A phenylalanine on the first strand of the target, a DUF4286 family protein from a Pseudomonadota bacterium, lies in a hydrophobic patch between strands and helices. A 69-residue minibinder covers this patch. All structures and outcomes here are computed, not measured, with each design judged at its predicted interface.

Target sequence: MQFIIRFDILPGKMQELDTYLEQEMIPYWTSHKEVRSVEVFEDAFIGWPERMLVVEVDDLSCLERILASPQTRQMKERFTSYATDIQTQIVERIFQKKSA

Starting binder: NPASNRALERLLEKYSPVHIARTLLLAFEAFGSGNEEQLNRGIERIKEAAGSPESEQQVDDFVERARAQ

The two are predicted to dock like this:
Amino acid sequence: MQFIIRFDILPGKMQELDTYLEQEMIPYWTSHKEVRSVEVFEDAFIGWPERMLVVEVDDLSCLERILASPQTRQMKERFTSYATDIQTQIVERIFQKKSA
Amino acid sequence: NPASNRALERLLEKYSPVHIARTLLLAFEAFGSGNEEQLNRGIERIKEAAGSPESEQQVDDFVERARAQ
């Protein structure tokens, strides 16, 4: 299943946000064995969300444990220093086909 | 499409409605915008998918206790 965070960059904070994402947020998520992958996307056309973080986890129980931890709450405080218009989503894959 | 009950049906085969609601609330608390409309819509969808007055009440009781903190 995936946990998705969509957000914009606070004015003048792009370099700080991208540094934080690369050096702290991504390593935080990947330090958990239950996290299979972490990806960050930049919006190409529409203008929202300017960034999208996608975390793939094993299951709901794994996501719940990570989200309930004090370390995740501390990451929120840091994250809100750089990001705005934050939306979250929990999704389950219902279809998949790979072409290759 | 948020109307796709397939994801909730699969989750309800493995997890209680309260467990799913708790995880949704944690996601909004940890990385939520403060978009209470989206949170409330998610809670209502969980209650609809649970399909019983007992499960709906359990979710309501949980949300009330969580917001009282």

The binder's second helix supplies most of the starting interface. Its Ala27 and Phe31 meet target Phe3, while its Arg22, Thr23 and Leu26 follow the target helix from Leu60 to Ala68. The binder's first helix lies against the target loop around Ile94.

Mutating binder glycine 32 to methionine, in the loop after the second helix, is predicted to diminish binding. The glycine only grazes target Ile86 and Thr88, and the methionine cannot be placed reliably, so the contacts offer no explanation.

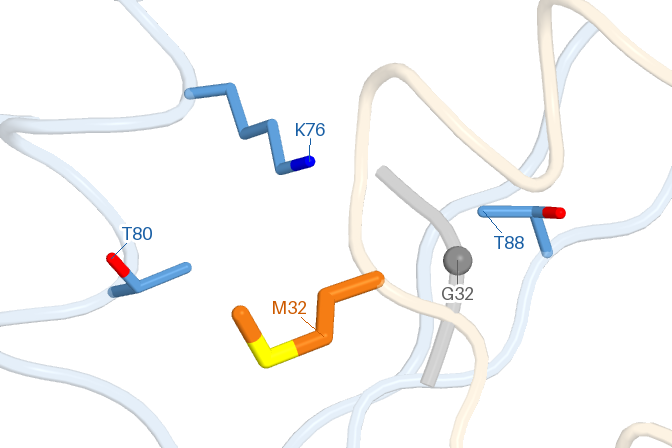
Glycine 32 to methionine, with the old residue gray, the new one orange, and target Lys76, Thr80 and Thr88 blue. Dashes in these pictures mark polar contacts in a single prediction; the discussion ignores those that don't recur across predictions.

With histidine 19 to phenylalanine, in the second helix, the modelled interface improves greatly. The histidine hydrogen-bonds to target Glu64, whereas the phenylalanine rests against Leu60, Ser61 and Glu64. A nonpolar ring plausibly covers the leucine and the glutamate's carbon stem better. Binder Leu11 also reaches target Leu60, and binder Phe28 meets target Thr88. This variant becomes the current lead.

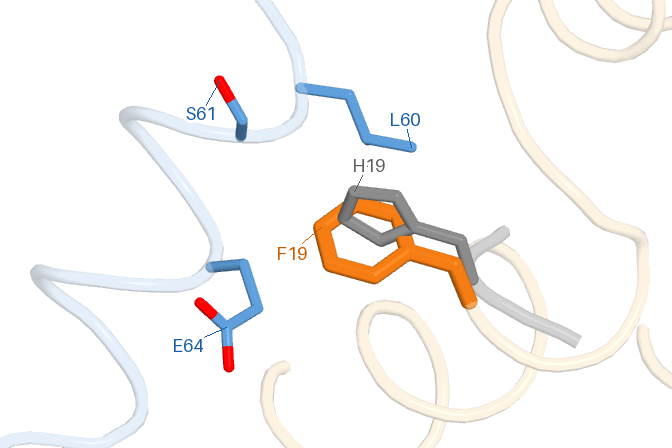
Histidine 19 to phenylalanine, beside target Leu60, Ser61 and Glu64.

Glutamine 38 to arginine, in the binder's third helix, comes out behind in the prediction. Either side chain hydrogen-bonds to target Gln87, so the added charge finds no new partner, and binder Phe28 loses target Thr88.

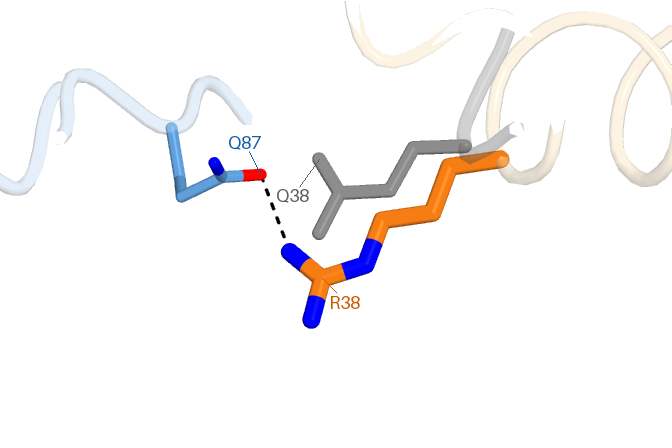
Glutamine 38 to arginine, with target Gln87.

Changing threonine 23 to aspartate, midway along the second helix, is expected to give a far weaker binder. The threonine sits against target Leu60 and Glu64. The aspartate's placement is uncertain, but a negative charge probably suits neither a leucine nor a glutamate as a neighbor.

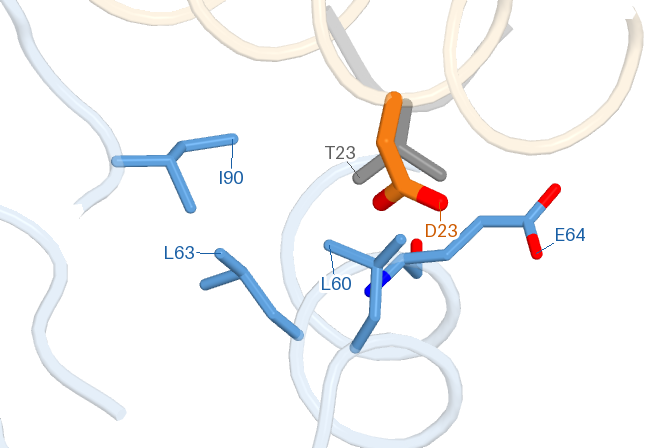
Threonine 23 to aspartate, near target Leu60, Leu63, Glu64 and Ile90.

Glutamine 38 to tyrosine is inferior by the score. The hydrogen bond to target Gln87 gives way to glancing contact with Thr88 and Gln89. Binder Gly34 gains a backbone hydrogen bond with target Ile86, but binder Phe28 again leaves target Thr88, a possible cost shared with the arginine variant.

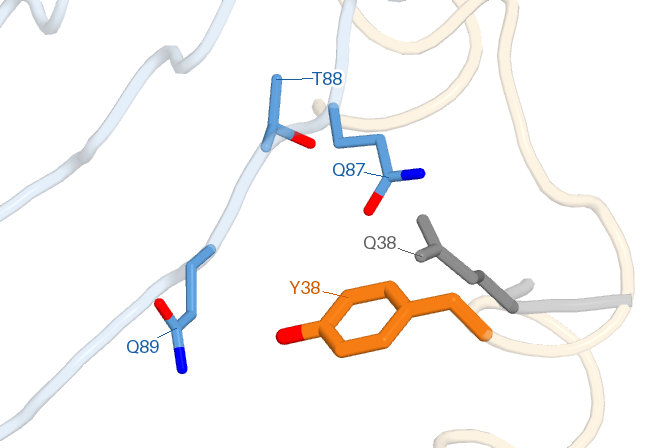
Glutamine 38 to tyrosine, alongside target Gln87, Thr88 and Gln89.

Glycine 34 to aspartate, in the loop after the second helix, is predicted to boost binding. The glycine has no stable contact and the aspartate only brushes target Ile86, so the benefit may come through the loop's shape. Binder Ala27 gains a backbone hydrogen bond to target Thr88, and binder Ser33 bonds to the backbone of target Ile86, as it does in the starting design. Binder Phe28 and Phe31 lose target Thr88 and Leu67, respectively. The mutation joins Phe19 in the current lead.

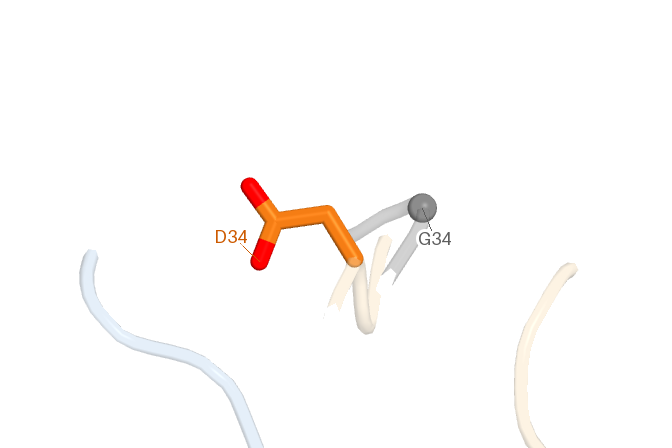
Glycine 34 to aspartate, with no target residue near enough to draw.

The modelled interface deteriorates with serine 33 to glycine, in the same loop. Removing the hydroxyl removes the hydrogen bond to the backbone of target Ile86, and glycine may also loosen the loop. Binder Ala27's bond to target Thr88 disappears too.

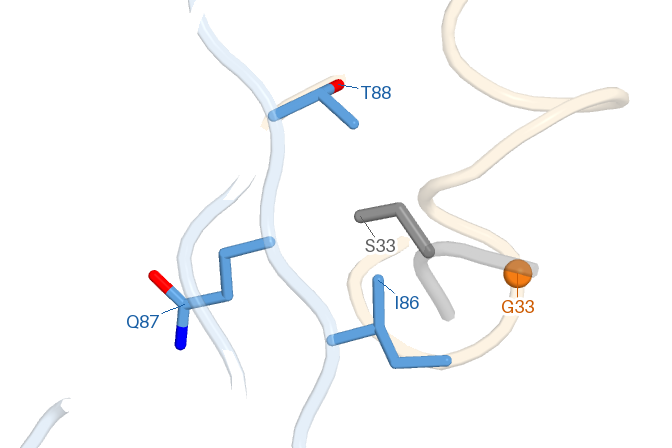
Serine 33 to glycine, by target Ile86, Gln87 and Thr88.

Threonine 23 to leucine falls far behind in the prediction. The leucine keeps target Leu60 and Glu64 and adds Leu63 and Ile90. However, binder Tyr15 and Phe19 lose target Ser61, and binder Ser33 loses its bond to target Ile86. The extra bulk may push the helix out of position.

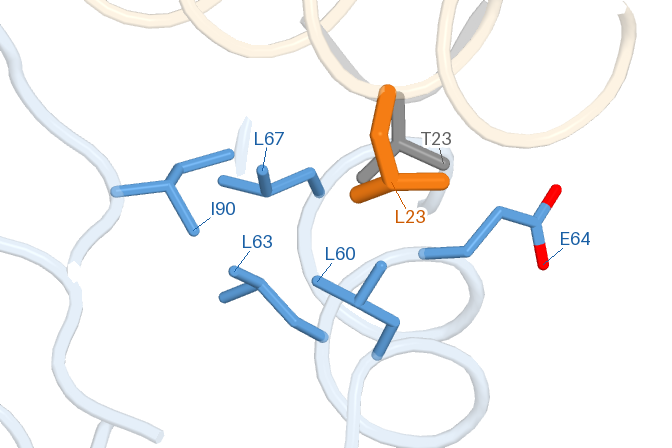
Threonine 23 to leucine, among target Leu60, Leu63, Glu64, Leu67 and Ile90.

The threonine 23 to valine variant is expected to be a weaker binder. Valine replaces the hydroxyl with a methyl and adds contact with target Leu63, yet binder Tyr15 loses target Ser61 and binder Ala27 its bond to target Thr88. Its resemblance to threonine may explain why it costs less than leucine or aspartate.

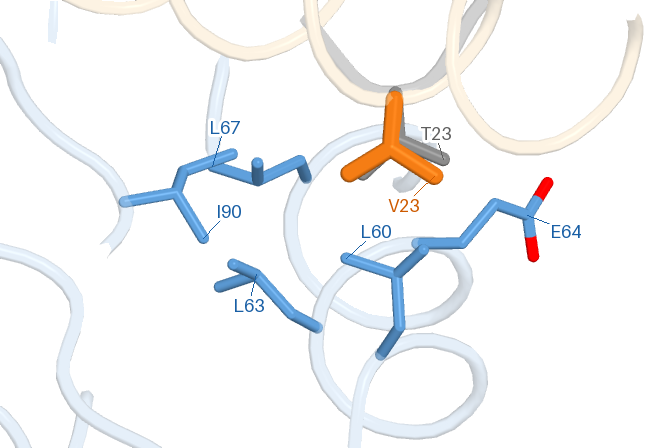
Threonine 23 to valine, with target Leu60, Leu63, Glu64, Leu67 and Ile90.

Arginine 10 to serine, in the first helix, leaves the prediction about level. The arginine hydrogen-bonds to the backbone of target Arg93, while the serine merely skims Glu92, suggesting that this bond contributes little. The current lead keeps arginine.

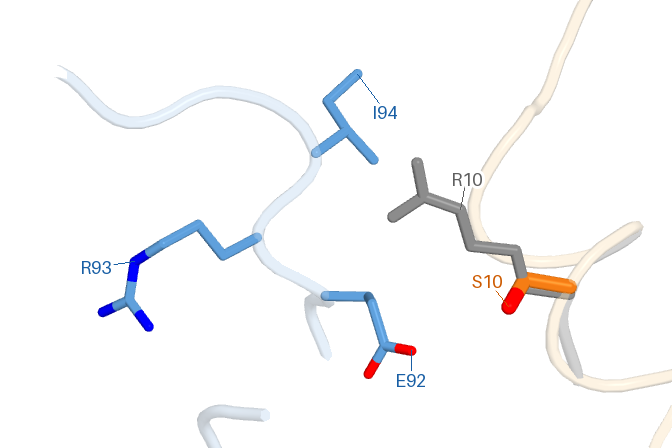
Arginine 10 to serine, opposite target Glu92, Arg93 and Ile94.

Leucine 26 to valine, in the second helix, is predicted to diminish binding sharply. Leucine spans target Glu64, Leu67 and Ala68, but the shorter valine misses Glu64. Despite new contacts elsewhere, the hydrogen bonds from binder Ala27 and Ser33 are lost. Reduced reach and valine's poorer fit to helices could both contribute.

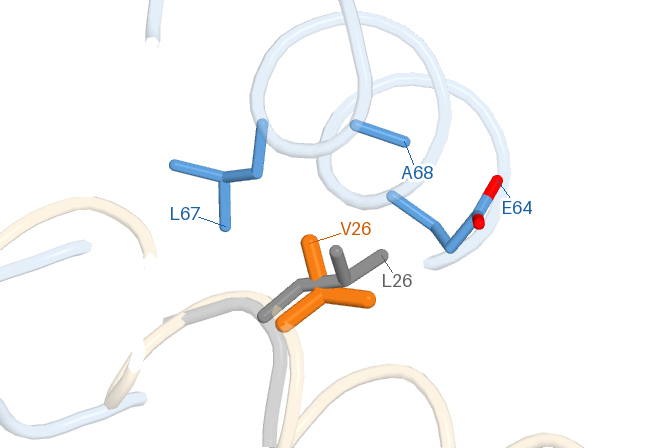
Leucine 26 to valine, facing target Glu64, Leu67 and Ala68.

Next door, alanine 27 to valine is far inferior by the score. Alanine nestles against target Phe3 and Ile90, with its backbone bonded to Thr88. Valine touches all of these plus Leu67 but lacks the hydrogen bond. The space seems too tight for a branched side chain.

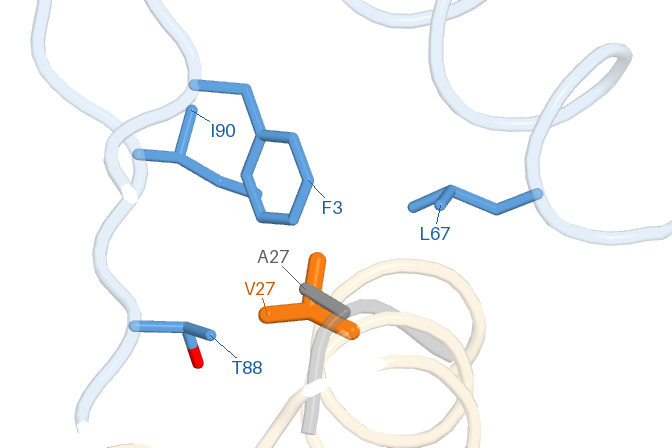
Alanine 27 to valine, amid target Phe3, Leu67, Thr88 and Ile90.

Asparagine 35 to serine, in the loop before the third helix, comes out behind in the prediction. A faint contact with target Gln87 vanishes, binder Ala27 and Ser33 lose their hydrogen bonds, and Ala27 parts from target Ile90. The asparagine may help hold the loop in shape.

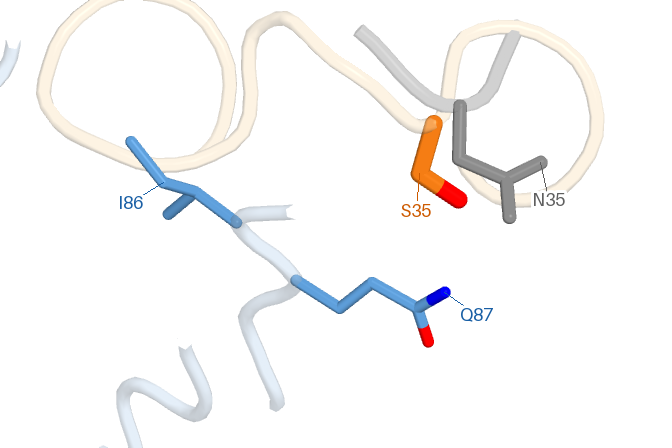
Asparagine 35 to serine, near target Ile86 and Gln87.

Weaker binding is expected from serine 33 to glutamate. The glutamate finds no lasting partner, and a new salt bridge from binder Lys14 to target Asp59 apparently cannot compensate. As with glycine, the bond to the backbone of target Ile86 is lost, pointing to a role for serine's short hydroxyl side chain.

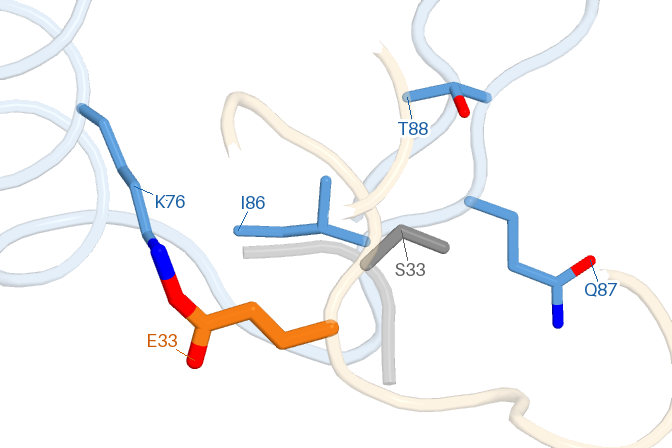
Serine 33 to glutamate, with target Lys76, Ile86, Gln87 and Thr88.

Glutamate 9 to arginine, in the first helix, makes little difference by the score. Neither residue engages the target consistently, and the mutation is not carried forward.

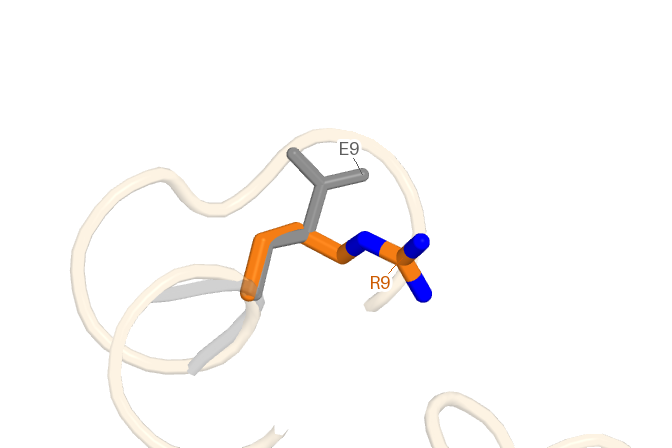
Glutamate 9 to arginine, with no target residue in drawing range.

Phenylalanine 31 to valine, at the end of the second helix, comes out ahead in the prediction. The ring reaches target Phe3, Ile5, Met25, Trp29, Thr72 and Phe79. Valine keeps Phe3 and Ile5 and trades the rest for Ile86 and Thr88. Binder Phe28 regains target Thr88, while binder Ala27 loses its bond to that residue and its contact with target Ile90. The smaller side chain may let the helix settle more comfortably on the strands. This variant becomes the current lead.

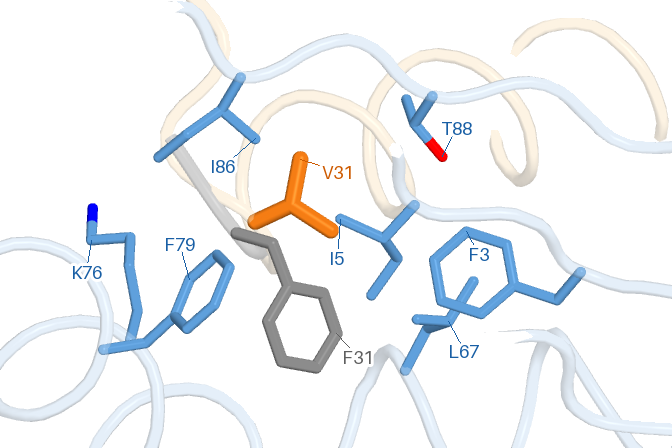
Phenylalanine 31 to valine, among target Phe3, Ile5, Phe79, Ile86 and Thr88.

Predicted binding is essentially unchanged by mutating the binder's own glutamate 64 to arginine. This fourth-helix position makes no persistent target contact with either charge, and the current lead stands.

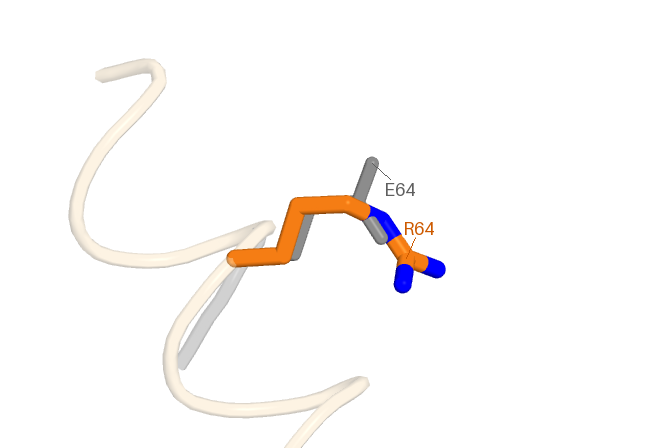
Binder glutamate 64 to arginine, with no target residue close enough to show.

With alanine 30 to leucine, in the second helix, the modelled interface deteriorates badly. Alanine lightly touches target Leu67, Thr72 and Lys76, whereas leucine presses against Phe3 and Lys76. New hydrogen bonds form elsewhere, but binder Val31 loses target Phe3 and Ile5, and binder Ser33 loses its bond to target Ile86. The leucine appears to crowd its neighbor off the patch.

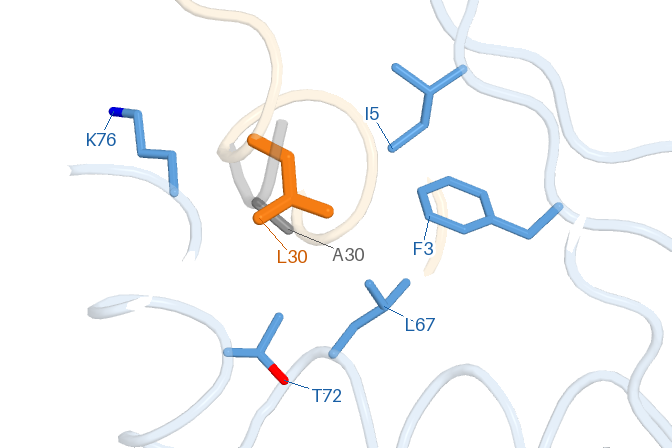
Alanine 30 to leucine, beside target Phe3, Ile5, Leu67, Thr72 and Lys76.

The best design overall combines histidine 19 to phenylalanine, glycine 34 to aspartate and phenylalanine 31 to valine. It is far superior to the start by the score, and its interface is predicted with confidence.

Final binder: NPASNRALERLLEKYSPVFIARTLLLAFEAVGSDNEEQLNRGIERIKEAAGSPESEQQVDDFVERARAQ

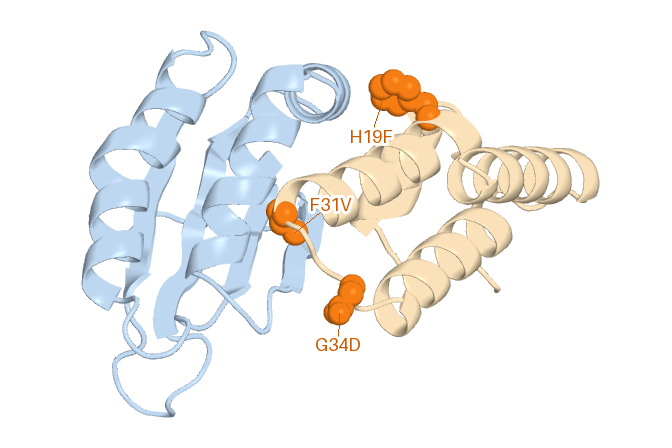
The final complex, with the target pale blue, the binder pale orange and the mutated side chains as orange spheres.

The predictions favor a binder whose second helix fits this target closely. Along the target helix, that means an aromatic ring at binder position 19 over target Leu60, threonine at 23 and leucine's reach at 26, with binder Arg22 forming a salt bridge to target Glu64. Around target Phe3, they favor alanine at binder positions 27 and 30 and a compact hydrophobic residue at 31. Near target Ile86 and Gln87, they prefer the binder's polar Ser33, Asp34, Asn35 and Gln38, with glycine kept at 32. Binder positions 9, 10 and 64 tolerate the mutations tried. The changes to avoid most are a negative charge at 23, a shorter side chain at 26, and extra bulk at 23, 27 or 30, even when that bulk adds contacts.